# Design review: a nanobody against profilin-1-like from Hemiscylliidae

A tyrosine near the C-terminal end of profilin-1-like is the landmark of this site. It sits on a helix, offers both an aromatic ring and a hydroxyl, and lies beside a second helix from the start of the chain. Profilins are small actin-binding proteins; the binder reviewed here is a nanobody.

Target sequence: MAWMDYVDSLMTANGVGEVAIVGIGCKSIWAATKNGNFCKITCDQISALLGDIKVLQQNGIQLGDKKYTFVTTDCEQNSAANDWKWITISAKGDLKVSAVIHRTETSLILIEAANTDLKGPSLLEILQRTVNYLLANHI

Starting binder sequence: DVQLVESGGGVVQPGGSLRLSCVASGYTSKIFLMGWYRQAPGKEREKVAHIFRGGTTGYADSAKGRFTISRDESKNTVYLQMNSLRPEDTAAYYCRADILVEGADYWGQGTLVTVSS

Modelled complex:
């Protein structure tokens, strides 16, 4: 499967710093930007993303060696624990770069801005084009 | 912007071969995927073959074993080698390029392939 082609394609967008694609079933990295933080994402971290969104909102998110603050999501507050399709997050620390996590049928795609100029909504728009392609092709 | 120009179509006997070419120009560095599609009279347009930016290829069942997609990066050209042609392969053949990060797709004008019985 050409998962690195999707990572490489997303990296061509201006302001994108790193990308990862992780499998929902296997809870492992399928492809990721080399020499970045996302290649260090663990099975436990993927499991946390797939868990209760209220925990993510309250406790934040750990990806690889970095911590993130939950910002917003597409889902309304309801009973479903992982009903969201996408979430936007912000890296903790001095540089608060935006990142987005989006679901497909079989995976999560994670994208992080290279700097603070590229904000969450724009980053989401970039990612959604790729996600829409994957969903249209039942991937 | 990307422009695609196909060539290589023509009339051929059953069992013959043709090689289609698609030259891409413009901002080709962001192309994610290129492919060949065809549309026969009275039928829906169908994918024939595709090639990803990284070189991975795929084929429709009707093309497997007979058609080969390939790329010459130095010429920004994608090829479709069509062997063992059948009357059922008669169609207009179109080149397509996708730039996923911009939500854009581009099509050529098409080249006609006729396989006479």
């Amino acid at each position: 499967m050409a998962w690195m082609d999707y990572v490489d394609s997303l990296m061509t967008a201006n302001g994108v710093g790193e990308v990862a694609i992780v499998g929902i079933g296997c809870k492992s990295i399928w492809a990721a930007t080399k020499n970045g933080n996302f290649c260090k994402i663990t099975c436990d971290q993927i499991s946390a993303l797939l868990g209760d969104i209220k925990v993510l909102q309250q406790n934040g998110i750990q990806l690889g060696d970095k911590k993130y603050t939950f910002v917003t999501t597409d889902c309304e507050q309801n009973s479903a624990a992982n009903d969201w399709k996408w979430i936007t997050i912000s890296a903790k620390g001095d540089l608060k770069v935006s990142a987005v996590i989006h679901r497909t049928e079989t995976s999560l795609i994670l994208i992080e801005a290279a700097n603070t100029d590229l904000k969450g909504p724009s980053l989401l728009e970039i990612l959604q084009r790729t996600v829409n392609y994957l969903l249209a092709n039942h991937i | 912007d990307v422009q695609l120009v196909e060539s290589g179509g023509g009339v051929v006997q059953p069992g013959g071969s043709l090689r289609l070419s698609c030259v891409a120009s413009g901002y080709t560095s962001k192309i994610f995927l290129m492919g060949w599609y065809r549309q026969a009279p009275g039928k829906e347009r169908e994918k024939v073959a595709h090639i990803f930016r990284g070189g991975t290829t795929g084929y429709a069942d009707s093309a497997k074993g007979r058609f080969t997609i390939s790329r010459d990066e130095s010429k920004n050209t994608v090829y479709l080698q069509m062997n063992s042609l059948r009357p059922e392969d008669t169609a207009a053949y179109y080149c397509r390029a996708d730039i996923l990060v911009e939500g854009a797709d581009y099509w050529g004008q098409g080249t006609l392939v006729t396989v006479s019985s």

Numbering runs sequentially along each chain, not by an antibody scheme. All edits are in the binder.

The landmark is the target's Y133. In the starting model, binder residues F32 and L33 (CDR1) and L100 (CDR3) pack against it. F32 also covers the target's D5, Y6 and S9, F52 (CDR2) sits on D5, and the backbone of G54 hydrogen-bonds to D5. The site is thus mostly hydrophobic and aromatic, with an acidic spot at D5 and a basic one at R129.

Structures and outcomes alike are computed: every effect reflects how a structure prediction model rates the interface, and no experiment has confirmed any of them. Each mutant is compared with the current lead, which at first is the starting design.

## K30R + R53A + V101L

K30 in CDR1 packs on the target's T12. R53 in CDR2 only grazes D5 and T12. V101 in CDR3 packs on L10, while its backbone hydrogen-bonds to R129. The triple mutant is predicted to grip the target far more firmly than the current lead, and it becomes the new lead.

L101 now covers L10, T12 and A13 and keeps the backbone bond to R129. R30 makes only loose contact with D5, D8 and S9, and A53 grazes D5. Elsewhere, the binder's D98 gains a hydrogen bond to Y133, and R96 gains one to N137. Leucine's larger hydrophobic surface probably helps, but the three swaps arrive together.

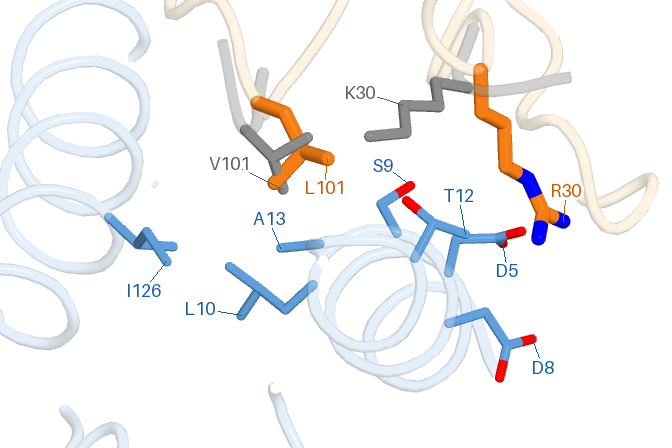
V101L and K30R with the target's L10, T12, A13 and D5 nearby; old side chains are gray, new ones orange and target residues blue. Dashes in these pictures mark polar contacts in a single prediction; a bond that most other predictions lack is treated as absent in the text.

## F52T + L100I + L101V

In the current lead, F52 packs on the target's A2 and D5, L100 on Y6, S9, T130 and Y133, and L101 on L10, T12 and A13. This mutant looks like a much worse binder than the current lead, by prediction, so the lead stands.

The model settles on no reliable arrangement, so there are no new contacts to read. Threonine is smaller and more polar than phenylalanine, which may cost hydrophobic contact, but the trio cannot be separated here.

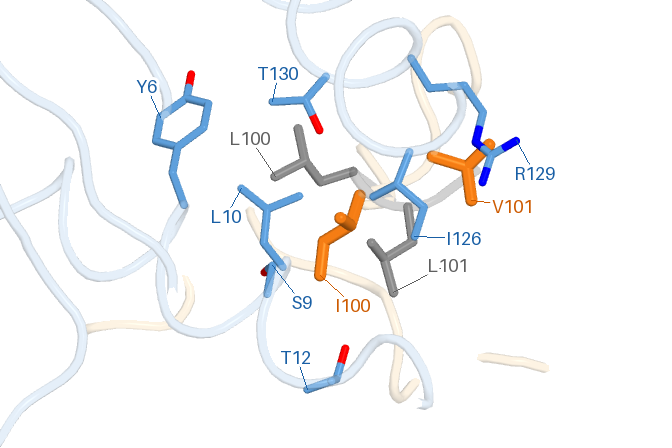
L100I and L101V, laid onto the earlier design's pose, near the target's Y6, L10, T12, R129 and T130.

## F52T + L101V

The same F52 and L101 contacts are at stake, with L100 left alone. Introducing this pair into the binder sharply decreases its predicted affinity for the target, and the lead is kept.

Again no dependable pose emerges. Both swaps trim hydrophobic surface, a plausible reason for the loss. L100I is evidently not needed for a drop this large.

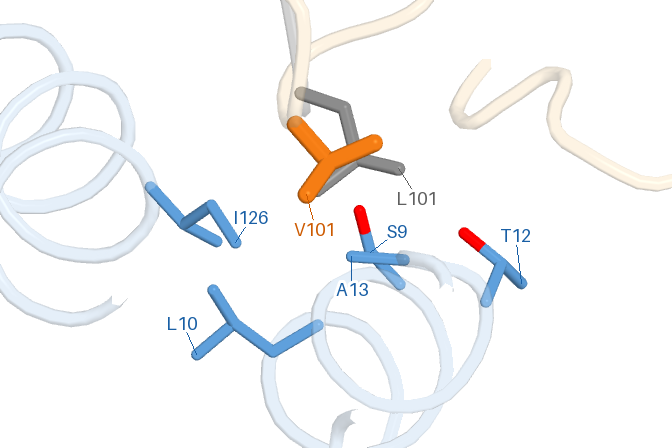
L101V beside the target's S9, L10, T12, A13 and I126.

## R30K + L101V

R30 touches the target's D5, D8 and S9 only lightly; L101 has the broader contacts already described. According to the structural model, this pair strongly decreases binding to the target. The lead does not change.

The interface is not resolved with confidence. Lysine keeps the positive charge, so charge alone does not explain the result. The mutant is the starting design plus R53A, which suggests that R53A by itself does not account for the first gain.

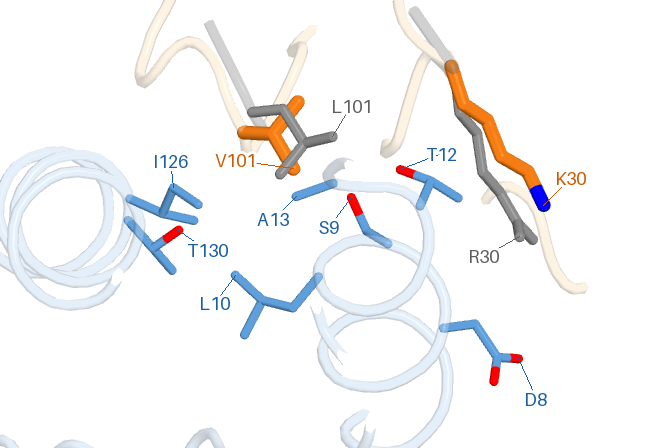
L101V and R30K with the target's D8, S9, L10, T12 and A13.

## L100I + L101V

Both CDR3 leucines change: L100, which packs on the target's Y6, S9, T130 and Y133, and L101, which packs on L10, T12 and A13. The swaps leave a much weaker binder, by prediction, and the lead carries on unchanged.

No trustworthy contacts replace the old ones. Isoleucine matches leucine in size and hydrophobicity, so a change of side-chain shape or the shorter valine may matter; the pair does not say which.

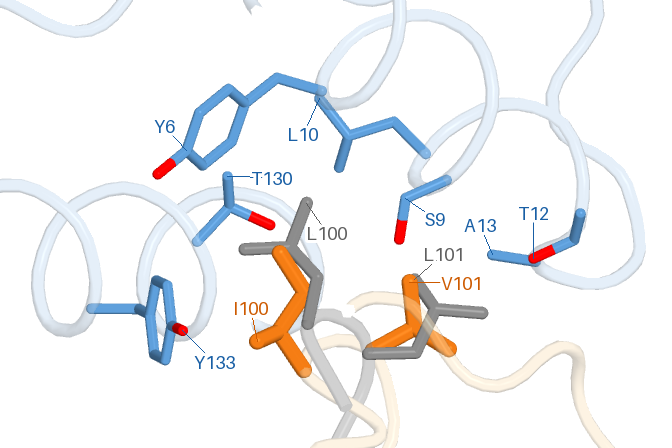
L100I and L101V among the target's Y6, L10, T12, T130 and Y133.

## R30K + F52T + L101V

This mutant combines swaps at R30, with its light contacts to the target's D5, D8 and S9, at F52 on A2 and D5, and at L101 on L10, T12 and A13. Once all three are in the sequence, affinity is predicted to be far lower. The lead stays in place.

The model offers no firm pose, and the contacts cannot divide the blame. Lost hydrophobic surface at positions 52 and 101 is a reasonable suspicion.

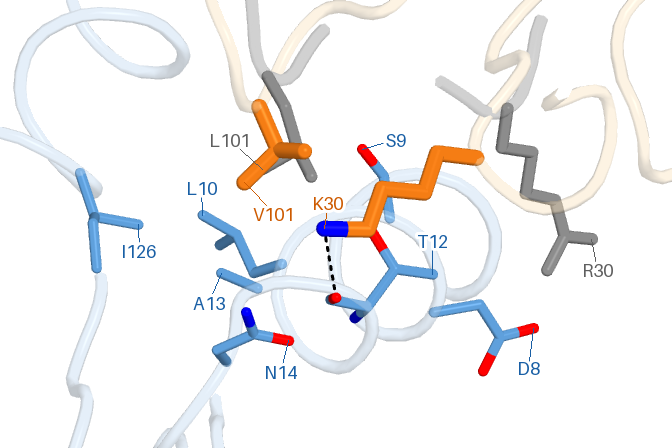
L101V and R30K near the target's D8, L10, T12, A13 and N14.

## R30K + F52T

Here L101 stays, and only R30 and F52 change, with the same contacts at stake. The double mutant is predicted to yield a binder that grips the target far less firmly than the current lead, so it is set aside.

Its placement on the target is uncertain. Since L101 is intact, L101V is not required for a large loss. The missing phenylalanine ring is a likely contributor, though R30K comes with it.

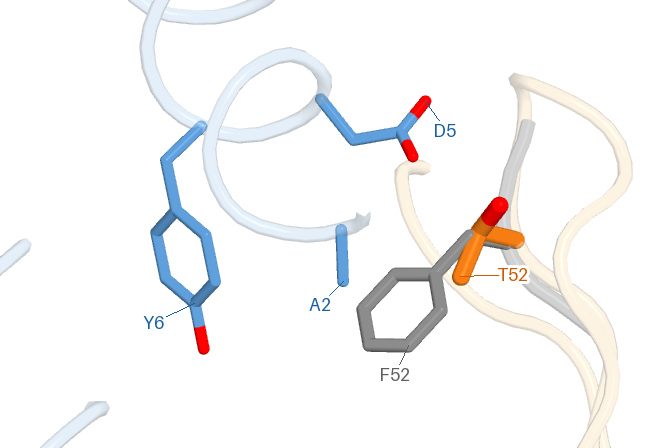
F52T, laid onto the earlier design's pose, facing the target's A2, D5 and Y6.

## L101V + D105F

L101 packs on the target's L10, T12 and A13, with its backbone bonded to R129. D105, also in CDR3, has no steady contact. The mutant looks like a better binder than the current lead, by prediction, and becomes the new lead.

F105 packs on Y133, while V101 keeps L10 and A13 but gives up T12 and the R129 bond. F32 regains S9, F52 reaches Y6, and L100 reaches L10. An aromatic ring in place of a charged side chain suits a tyrosine neighbor, which may offset what valine gives up.

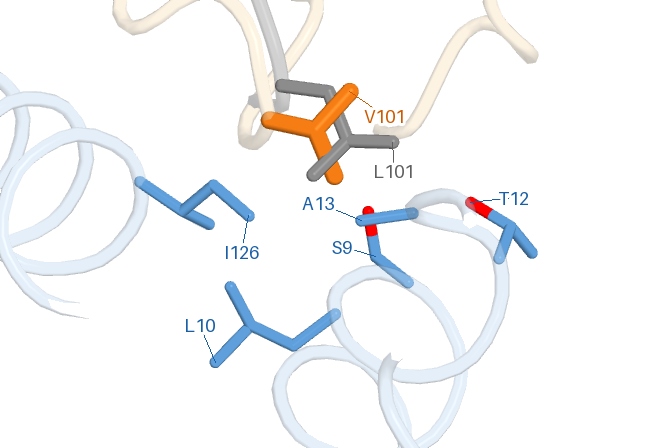
L101V beside the target's S9, L10, T12, A13 and I126.

## F32M + F52V

F32 packs on the target's D5, Y6, S9 and Y133; F52 packs on A2, D5 and Y6. Introducing both swaps greatly decreases the binder's predicted affinity, and the lead holds.

No stable picture of the new contacts appears. Methionine and valine are hydrophobic but not aromatic, so losing two rings at once is the probable cause, without showing which matters more.

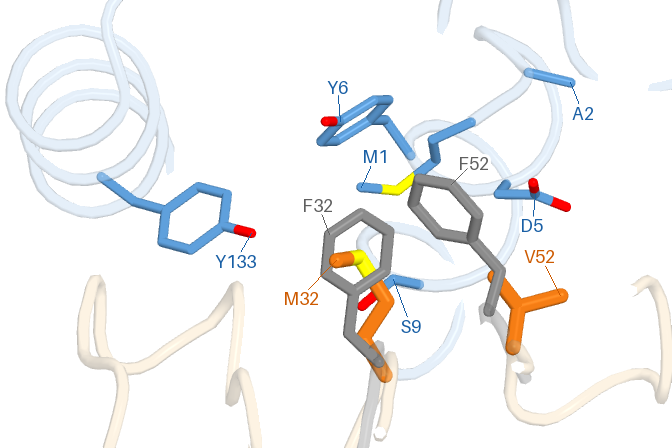
F32M and F52V with the target's A2, D5, Y6, S9 and Y133.

## A53K + L100I

A53 has no steady contact. L100 packs on the target's Y6, S9, L10, T130 and Y133. According to the structural model, this pair increases binding to the target, and it is carried forward as the new lead.

K53 grazes D5, and I100 keeps Y6, T130 and Y133 while releasing S9 and L10. The side chain of R30 now hydrogen-bonds to the backbone of T12, and H50 and F52 pack on I139. Some contacts go, including R96 to N137. Lysine's positive charge suits the acidic D5, but that contact is faint and the credit is shared.

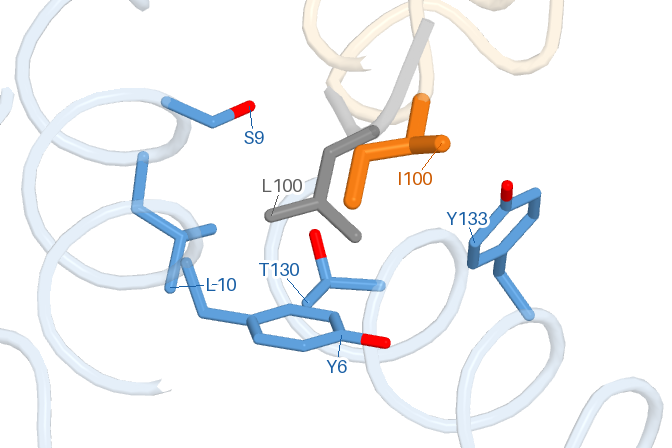
L100I against the target's Y6, S9, L10, T130 and Y133.

## D98E + I100F

D98 in CDR3 hydrogen-bonds to the target's Y133 and packs on it; I100 packs on Y6, T130 and Y133. The swaps leave a much weaker binder, by prediction, and the lead remains.

The model cannot place the mutant with confidence. Both new side chains are larger, so crowding is a possible explanation.

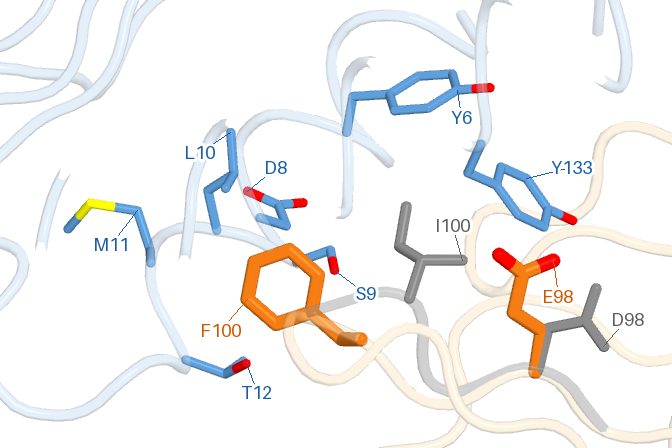
I100F and D98E, laid onto the earlier design's pose, near the target's Y6, S9, L10 and Y133.

## L33D + F52P + D98L

L33 grazes the target's Y133 and I139, F52 packs on A2, D5 and I139, and D98 both bonds to and packs on Y133. Once these swaps are in the sequence, affinity is predicted to be far lower. The lead is unchanged.

D33 takes up a hydrogen bond to Y133, and L98 still packs there, but P52 merely grazes Y133. G54 loses its backbone bond to D5, and I100 loses Y6. Replacing the aromatic ring at 52 with a small proline probably contributes; the new polar bonds do not make up the difference.

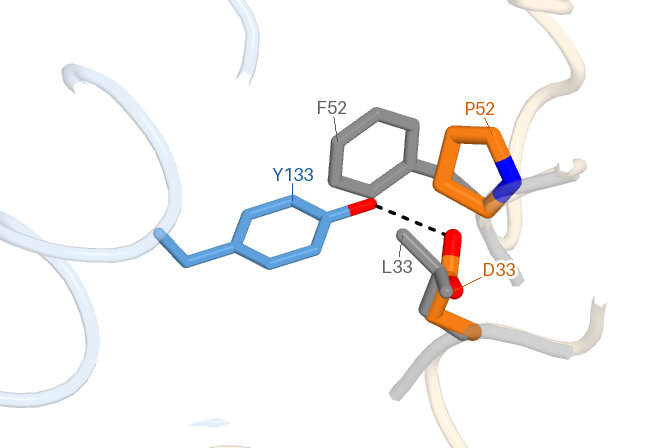
F52P and L33D around the target's Y133, with the old binder laid onto the new pose.

## F32Y + V101N + F105M

F32 packs on the target's D5, Y6, S9 and Y133, V101 on A13 with a backbone bond to R129, and F105 on Y133. This mutant is predicted to grip the target far less firmly than the current lead, which is retained.

The binder shifts to a different pose: Y32 bonds to K85 and packs on L135, N101 bonds to N132, and M105 only grazes K85. Added polarity at 32 and 101 may suit the original hydrophobic surface poorly, but the three effects are entangled.

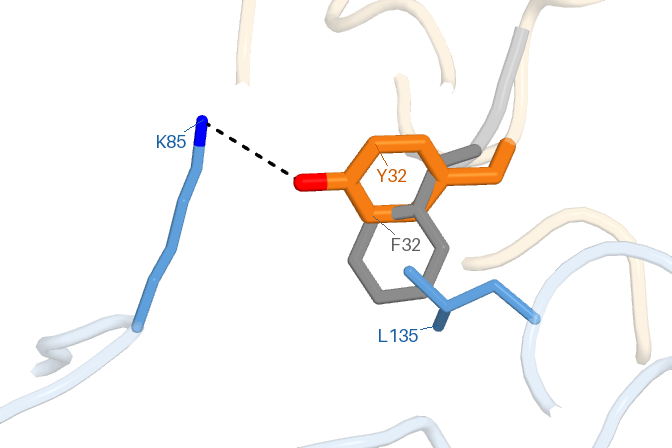
F32Y near the target's K85 and L135, with the old binder laid onto the new pose.

## F52I + G54M

F52 packs on the target's A2, D5 and I139, and the backbone of G54 hydrogen-bonds to D5. The double mutant looks like a much worse binder than the current lead, by prediction, and goes no further.

No convincing pose is available. Isoleucine stays hydrophobic, so the missing ring at 52 or the added bulk at 54 may be responsible.

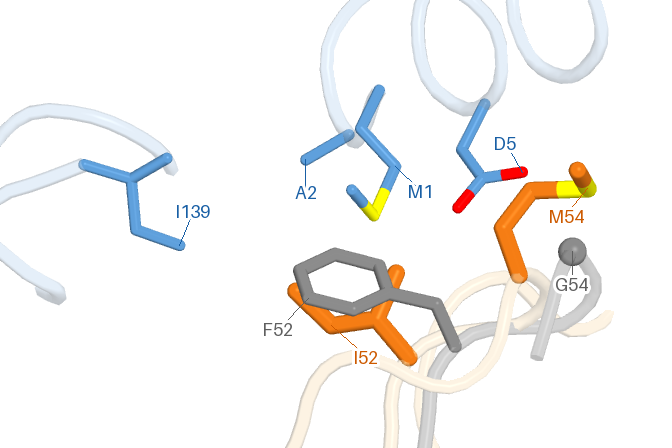
F52I and G54M beside the target's M1, A2, D5 and I139.

## L33Y + D98N + I100L

L33 grazes the target's Y133 and I139, D98 bonds to and packs on Y133, and I100 packs on Y6, T130 and Y133. Introducing the three swaps sharply decreases predicted affinity, and the lead stands.

The new contacts cannot be read reliably. L100 served in earlier leads, so L33Y or D98N is the likelier problem. Asparagine removes the negative charge, but D98E kept it and also fared badly alongside I100F, so charge cannot be the whole story.

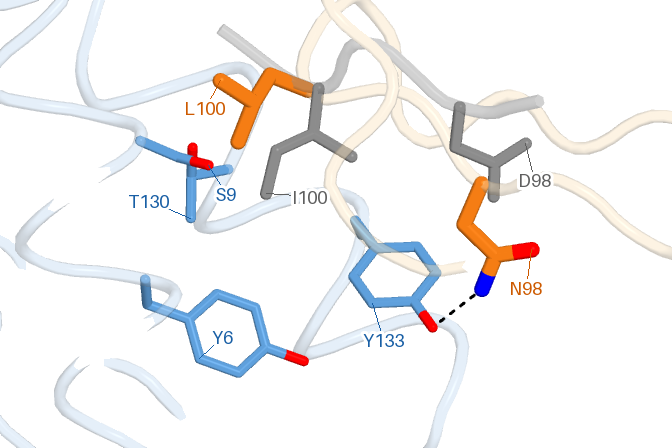
I100L and D98N facing the target's Y6, S9, T130 and Y133.

## R30N + T56S + E102D

The side chain of R30 hydrogen-bonds to the backbone of the target's T12 and packs on that residue. T56 grazes M1 and A2, and E102 grazes R129. According to the structural model, the triple mutant strongly decreases binding to the target, so the lead is not replaced.

The model gives no settled interface. T56S and E102D are mild changes at lightly touching positions, so the shorter, uncharged N30 is the likelier cause, though nothing isolates it.

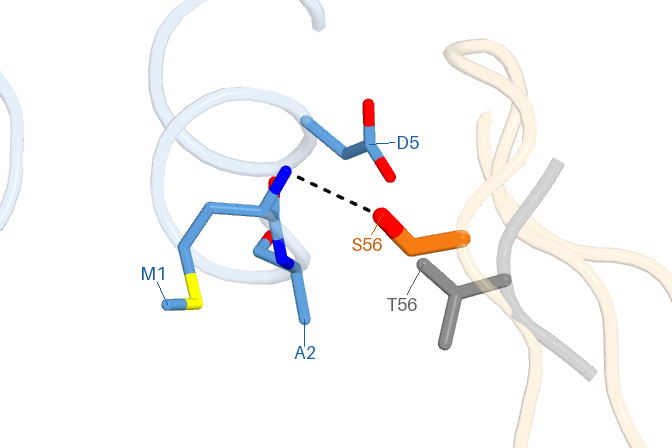
T56S near the target's M1, A2 and D5.

## The overall best

The best design is the lead set by A53K + L100I, predicted to bind far better than the starting design. It differs from the start by K30R, R53K, L100I and D105F; position 101 is back to valine.

Final binder sequence: DVQLVESGGGVVQPGGSLRLSCVASGYTSRIFLMGWYRQAPGKEREKVAHIFKGGTTGYADSAKGRFTISRDESKNTVYLQMNSLRPEDTAAYYCRADIIVEGAFYWGQGTLVTVSS

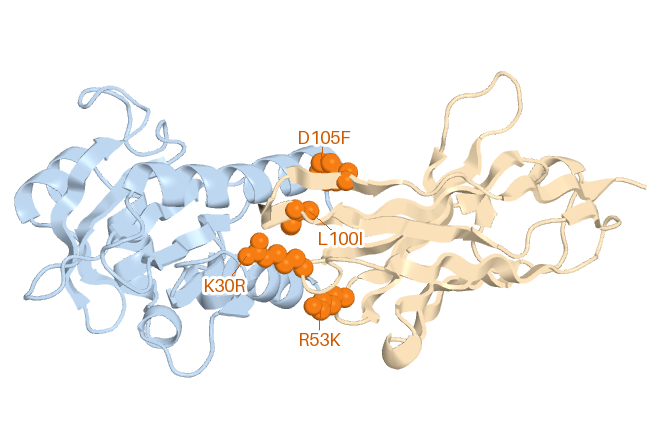
The whole final complex, with the target pale blue, the binder pale orange and the side chains that differ from the start as orange spheres.

## What this target wants from a binder

The predictions favor aromatic side chains around the target's Y133 and its neighboring helix. Phenylalanine at 32 and 52 carries much of the interface. Every replacement tried at either position fares far worse, though always in company with other swaps. Phenylalanine at 105 adds contact with Y133 and is present in the best design.

Position 100 wants a mid-sized hydrophobic residue: leucine and isoleucine both appear in leads, while phenylalanine appears only in a failed pair. Position 101 accepts leucine or valine, but valine's success depends on context: it reaches the lead only alongside F105. Asparagine there belongs to a mutant that shifts its pose.

Aspartate at 98 is worth keeping for its bond to Y133, since glutamate, leucine and asparagine all occur in much weaker mutants. Arginine at 30 is the safest choice for reaching T12, and glycine at 54 for its backbone bond to D5. Position 53 is more tolerant, with a positive charge near D5 reasonable but unproven.

What to avoid is trimming the rings at 32 and 52, enlarging 98 and 100 together, or counting on new polar bonds to replace lost hydrophobic contact. Single swaps at 30, 52 and 98 would best settle the remaining doubt.